# Editing a nanobody against aspartate 1-decarboxylase

The target was aspartate 1-decarboxylase from Fibrobacterota, an enzyme that converts aspartate to β-alanine. The binding site consisted mostly of loops and strands.

Target sequence: MTRRFLSAKLRDIVVTGAFIDYEGSITLDENYLEQTGILPFEEVHVLNVDTGTRFVTYAIKGKRGSGAVELNGPAAHLGKPGDRIMVLTYAYLTAEDIPHHKPRIVSILPK

The binder was a 123-residue nanobody, numbered here sequentially along its chain.

Starting sequence: QVQLQESGGGLVQAGGSLRLSCTASGRTSILAQMGWFRQAPGKDREFVAAIYLYTGNTDNAGSVKGRFTISRDNAKNTVYLQMNSLKPEDTAVYYCAAARRADDYDEDDYDYWGQGTQVTVSS

Structure prediction before any mutation:
């Protein structure tokens, strides 16, 4: 039996761009992907703190150190530069895995 | 929709210094990065330095590392290129460029370009 658990949470990030003419995705600075363990093309849930919306897309690799948080294609309708968002992934865990599971929760906003 | 204006070019002797400025006007809030390129006579335009406006992170071409520094003002509308220890090989037209998307430093990734400013380094 498997149960679905939070795997990664990237919080306190701000949308840097929105580009309707790109393939539907969210572009995230490669540093953010590495810190959370989110892989390119992995399914992500995006929660927009400023609008209250939630949508599902996939992550793509953005330029390392750029701070990129870009909403592409149809996702560009669901946020704008300056919006605060969270990005989440989920994993299916067996009973064997559950006691050892630690979600990766990373906060990015500048201090 | 974004205009870039360079200043600070001129004639300088080898070993000298210059500071270039580039001021962005118009819809500057859409910009994710700014940078400098240069083109010497008979050569292709080449990357010099860039700054990501959201993070402040910078990068330089290998040929100018340790000698050139890119920076920005607090309002993020003006970027500077401090050029130290100038060599005759640095003689070129220097172009300011800006991009809406945070990407690599390829010339094709930049959406907006200045007119260029001449830097001439005499021996």

All structures and outcomes below are model predictions, and none was tested experimentally.

At the start, the binder's CDR2 loop laid Y52 against target K63, G65 and S66, and Y54 against T16 and G67, while T55 and N57 hydrogen-bonded to the G65 backbone. In CDR3, R100 and R101 rested on target F19. R101 also hydrogen-bonded to Y22 and N72 and formed a salt bridge with E70. The A102 backbone hydrogen-bonded to E70, and D104 paired with K63. Edits always refer to the binder.

## Variant 1

The affinity of the Y54H, A102Y, D104S variant was estimated to be far lower than that of the running best, the starting design. No reliable pose emerged, so new contacts could not be read. Serine lacked the charge that had paired with target K63, and tyrosine may have crowded the backbone bond to E70.

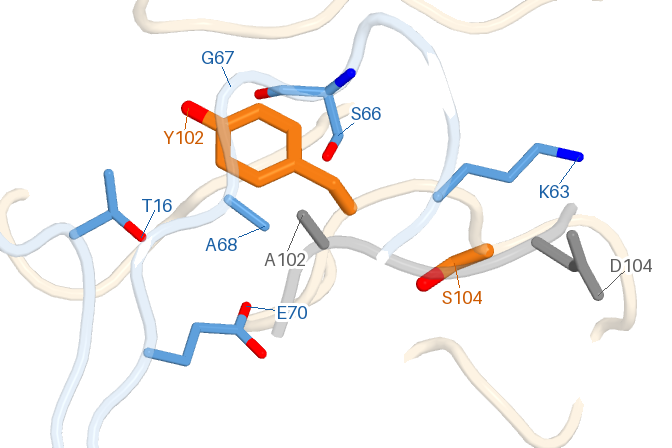
A102Y and D104S overlaid on the earlier pose near target K63 and E70, with old side chains gray, new ones orange and target residues blue. Only one of the repeated predictions is pictured each time, with dashes for its possible hydrogen bonds; the text follows the consensus of the predictions, so the two can differ.

## Variant 2

The edits were Y54G, N57D and R101E, and the predicted hold on the target was much looser. The binder could not be placed with confidence. Glutamate at 101 would face target E70, plausibly turning attraction into repulsion, while glycine gave up the ring that had covered T16 and G67.

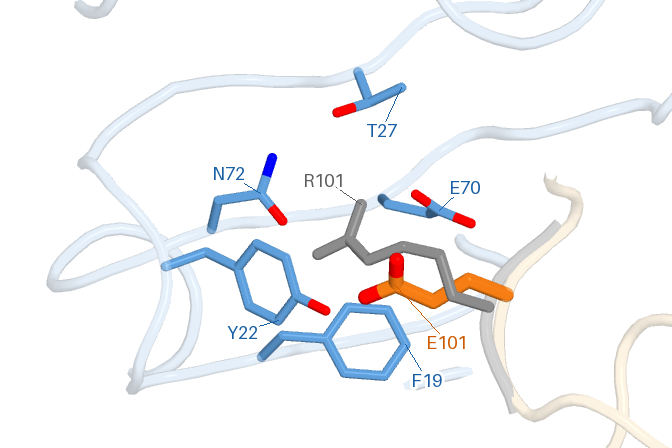
R101E overlaid on the earlier pose near target F19, Y22 and E70.

## Variant 3

With R101Q, D103G and D104G in place, the binder was predicted to bind far more loosely. Its position became uncertain. Binder D103 had only grazed target K63, so the likelier cost was losing both salt bridges, to E70 and K63.

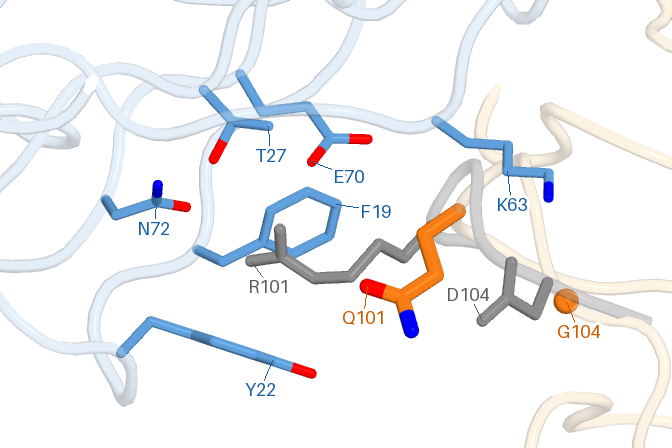
R101Q and D104G overlaid on the earlier pose near target K63 and E70.

## Variant 4

Set against the running best, the Y52V, N57G, A102S variant showed greatly inferior predicted binding. No dependable complex was obtained. Valine probably could not span target K63, G65 and S66 as tyrosine had, and glycine had no side chain to bond to G65.

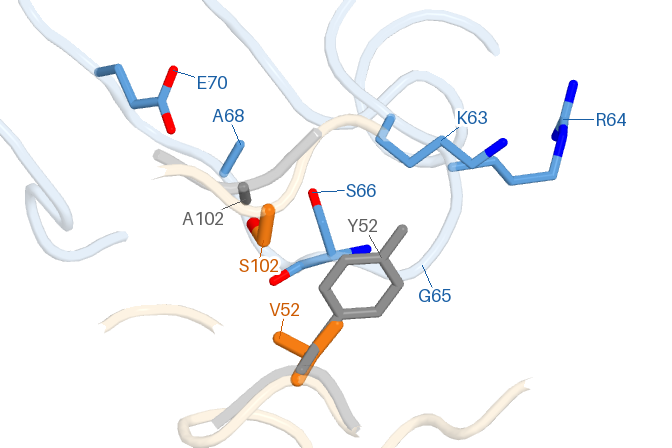
A102S and Y52V overlaid on the earlier pose near target G65, S66 and E70.

## Variant 5

The Y54V, R100K variant's affinity was estimated to be higher than that of the running best, which it replaced. Valine kept the packing against target G67 but let go of T16, and lysine rested on F19 as arginine had. A compact hydrophobic residue may have fitted better at 54, but no added contact explained the gain, and neither edit was tested alone.

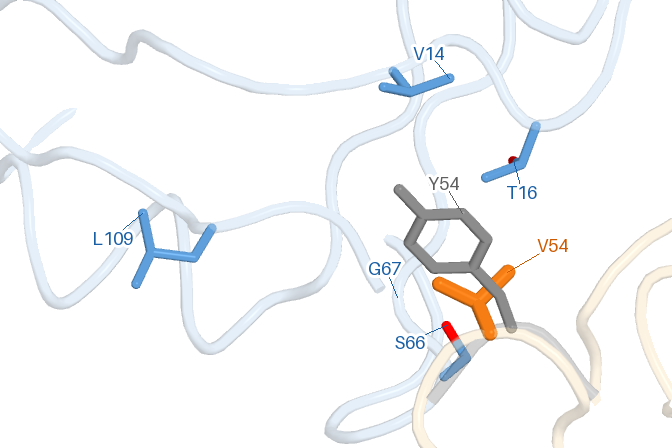
Y54V near target V14, T16, G67 and L109.

## Variant 6

L53P, N57D and A102S came next, and the modelled grip was much looser, with no trustworthy pose. Binder L53 had scarcely reached target K111, but proline could have distorted CDR2. Aspartate at 57 also lacked asparagine's hydrogen-bond donor, which may have been needed for the G65 backbone.

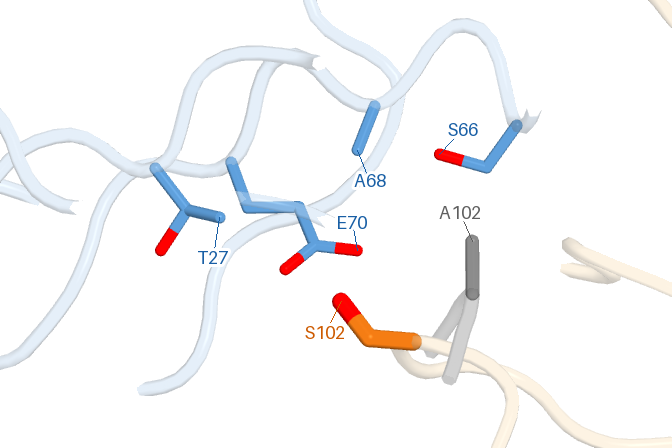
A102S overlaid on the earlier pose near target S66, A68 and E70.

## Variant 7

Once Q33A, V54Y and N57F were introduced, the binder was expected to bind far more loosely. The model settled on no clear placement. Binder Q33 had made no lasting contact, and tyrosine at 54 had been workable at the start. Suspicion therefore fell on phenylalanine at 57, whose ring could not hydrogen-bond to target G65.

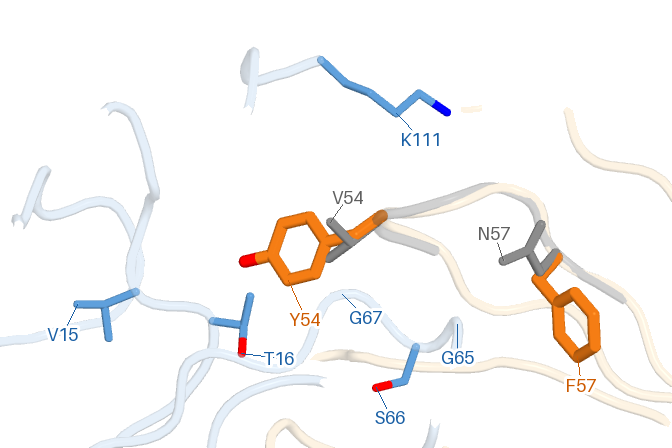
V54Y and N57F overlaid on the earlier pose near target T16, G65 and G67.

## Variant 8

The T55V, G56R, D103S variant was compared with the running best, and its predicted binding was superior, so all three edits were carried forward. Position 55 traded its hydrogen bond to target G65 for packing against G67. Binder V54 shifted from G67 to L109, and A102 gained contact with A68. R56 made no stable contact, and S103, like the aspartate before it, only brushed K63. Better nonpolar packing may have outweighed the lost bond, though no single edit could be credited.

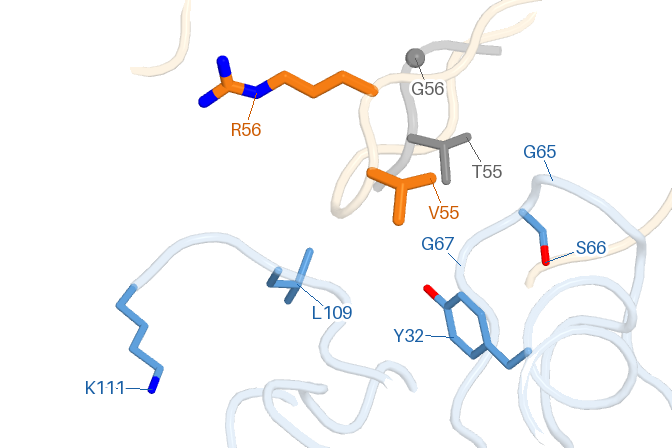
T55V and G56R near target G65, G67 and L109.

## Variant 9

The affinity of the A32L, K100N, Y105W variant was estimated to be far below that of the running best. Its pose was unresolved. Asparagine was probably too short to lie along target F19 as lysine had. Positions 32 and 105 had only skimmed T16 and K63, but larger residues there may have crowded the loops.

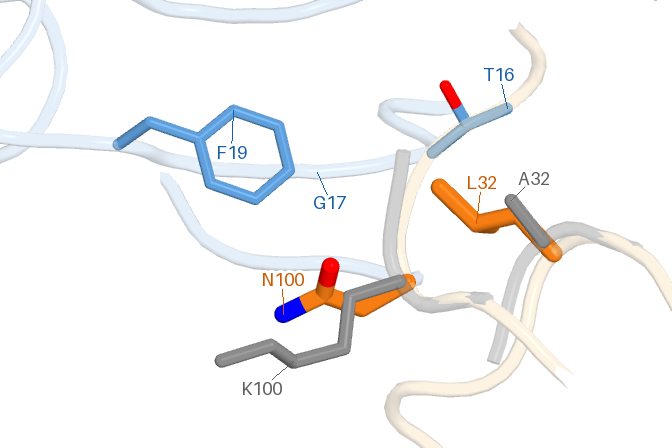
A32L and K100N overlaid on the earlier pose near target T16 and F19.

## Variant 10

The edits were S29D and N57R, and the computed hold was much looser, without a credible placement. Binder S29 had hardly met target P81, whereas N57 had bonded to the G65 backbone. Arginine can donate hydrogen bonds, but its length may have spoiled the geometry.

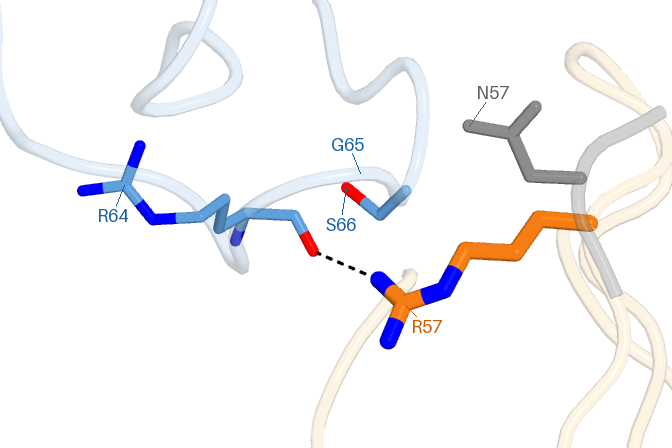
N57R near target R64, G65 and S66.

## Variant 11

With Y52L, K100Q and D104Q in place, the binder was predicted to bind far more loosely. No firm pose was found. The edits removed the ring lying on target G65 and S66, altered the residue on F19 and neutralized the partner of K63. Any of these could have contributed.

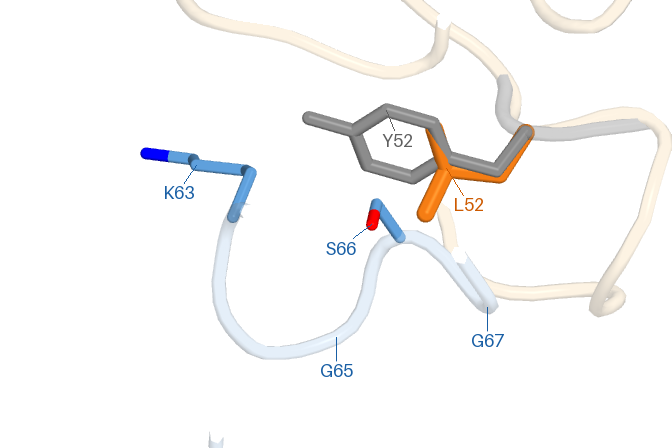
Y52L overlaid on the earlier pose near target G65 and S66.

## Variant 12

Set against the running best, the I30Q, V55A, D104F variant had greatly inferior modelled binding. Its contacts could not be assigned. Binder I30 had been marginal to target T16, but alanine offered less surface to G67, and phenylalanine could not form the K63 salt bridge.

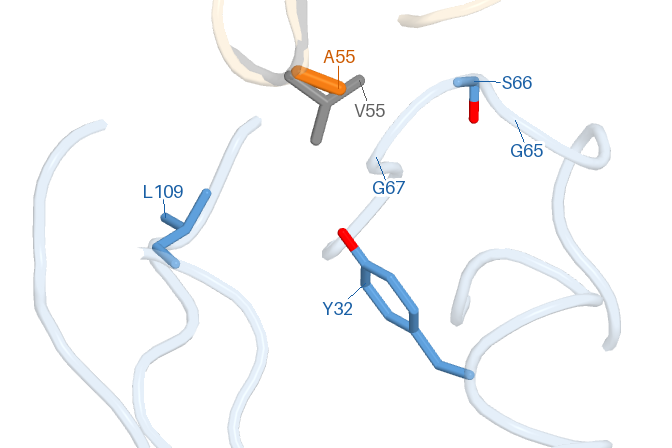
V55A overlaid on the earlier pose near target G65, G67 and L109.

## Variant 13

The K100R, S103G, Y105F variant's affinity was estimated to be higher, and it became the running best. The restored arginine still packed against target F19, G103 stayed at the fringe of K63, and F105 lost tyrosine's faint contact with that lysine. The binder's A102 gained a backbone hydrogen bond to target S66. Glycine's flexibility next door may have allowed this, although the edits were not separated.

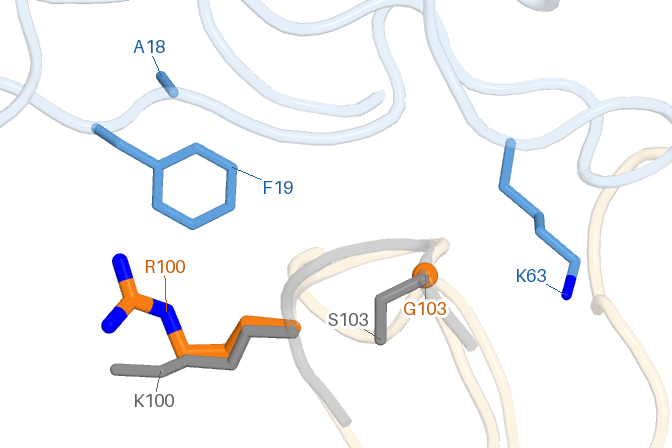
K100R and S103G near target F19 and K63.

## Variant 14

Y52K, V54T and R101Y were tried together, and the predicted grip was much looser, leaving the pose in doubt. Tyrosine at 101 could not replace the salt bridge to target E70. Lysine at 52 put a positive charge near K63, and threonine brought a hydroxyl to where valine had by now packed against V14, T16 and L109. All three were plausible costs.

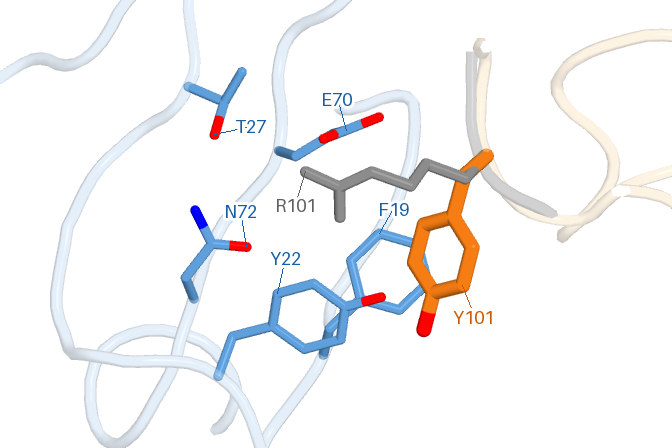
R101Y overlaid on the earlier pose near target F19, Y22 and E70.

## Variant 15

Once A32G, G103S and D104G were made, the binder was expected to bind far more loosely. No convincing arrangement appeared. Binder A32 had only grazed target T16, and serine at 103 had been tolerated earlier, so losing the K63 salt bridge seemed the likeliest cause.

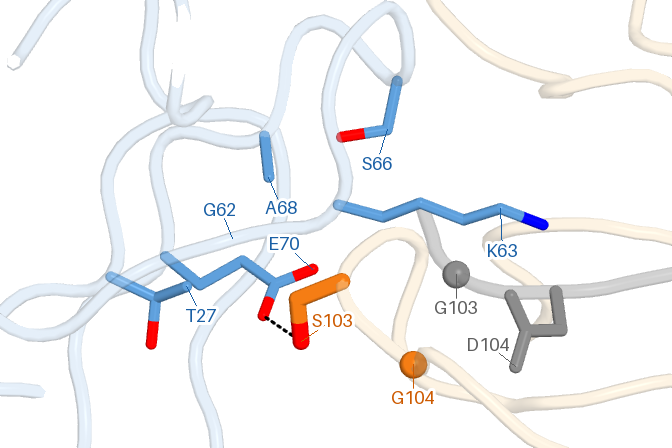
G103S and D104G near target K63, S66 and E70.

## Variant 16

The Y52M, N57D, D104S variant was compared with the running best, and its computed binding was greatly inferior. It could not be positioned reliably. The edits changed the partners of target K63, G65 and S66 at once, probably weakening the hold on that whole loop.

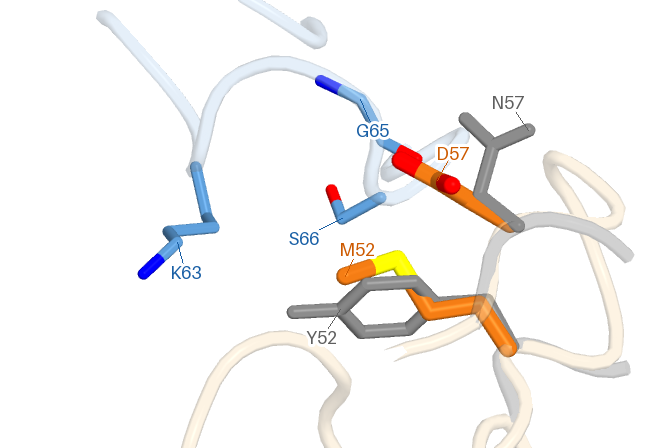
Y52M and N57D overlaid on the earlier pose near target K63, G65 and S66.

## Variant 17

The affinity of the Y52L, R100K, A102I variant was estimated to be far lower than that of the running best. Its placement was uncertain. Lysine at 100 had been tolerated before, which pointed to the other edits. Leucine lacked a flat ring for target G65 and S66, and isoleucine may have been too bulky beside A68.

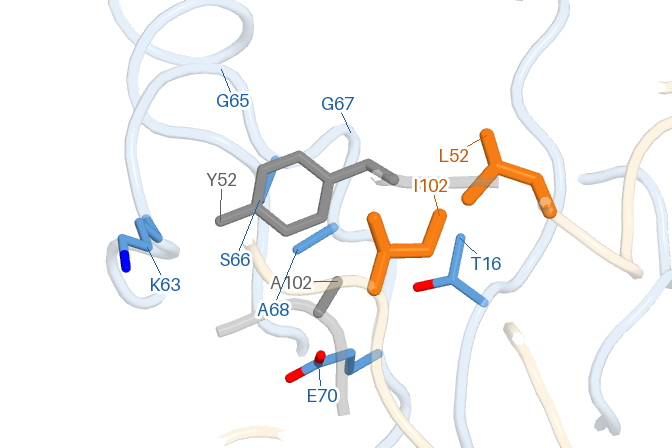
A102I and Y52L near target G65, S66, A68 and E70.

## What the predictions favor

The best design was variant 13, carrying Y54V, T55V, G56R, D103G and Y105F relative to the start. Its predicted binding was far better than the starting design's, though confidence in the interface was only moderate.

Final sequence: QVQLQESGGGLVQAGGSLRLSCTASGRTSILAQMGWFRQAPGKDREFVAAIYLVVRNTDNAGSVKGRFTISRDNAKNTVYLQMNSLKPEDTAVYYCAAARRAGDFDEDDYDYWGQGTQVTVSS

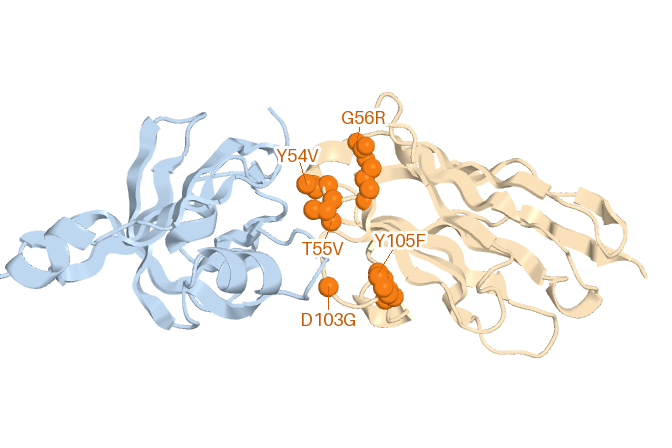
The final complex, with the target pale blue, the binder pale orange and side chains that differ from the start as orange spheres.

Because edits always came in groups, these preferences remained inferences. In CDR2, the predictions favored tyrosine at 52 against target G65 and S66, and asparagine at 57 bonding to the G65 backbone. They favored compact hydrophobic valines at 54, against V14, T16 and L109, and at 55, against G67.

In CDR3, they favored a long basic side chain at 100 on target F19, arginine at 101 against Y22 and paired with E70, and aspartate at 104 paired with K63. Alanine at 102 packed against A68 while its backbone bonded to S66 and E70, and small residues suited 103.

The changes to avoid were breaking either salt bridge, replacing binder Y52 or N57, and enlarging A102. Every variant that did any of these was predicted to bind far worse.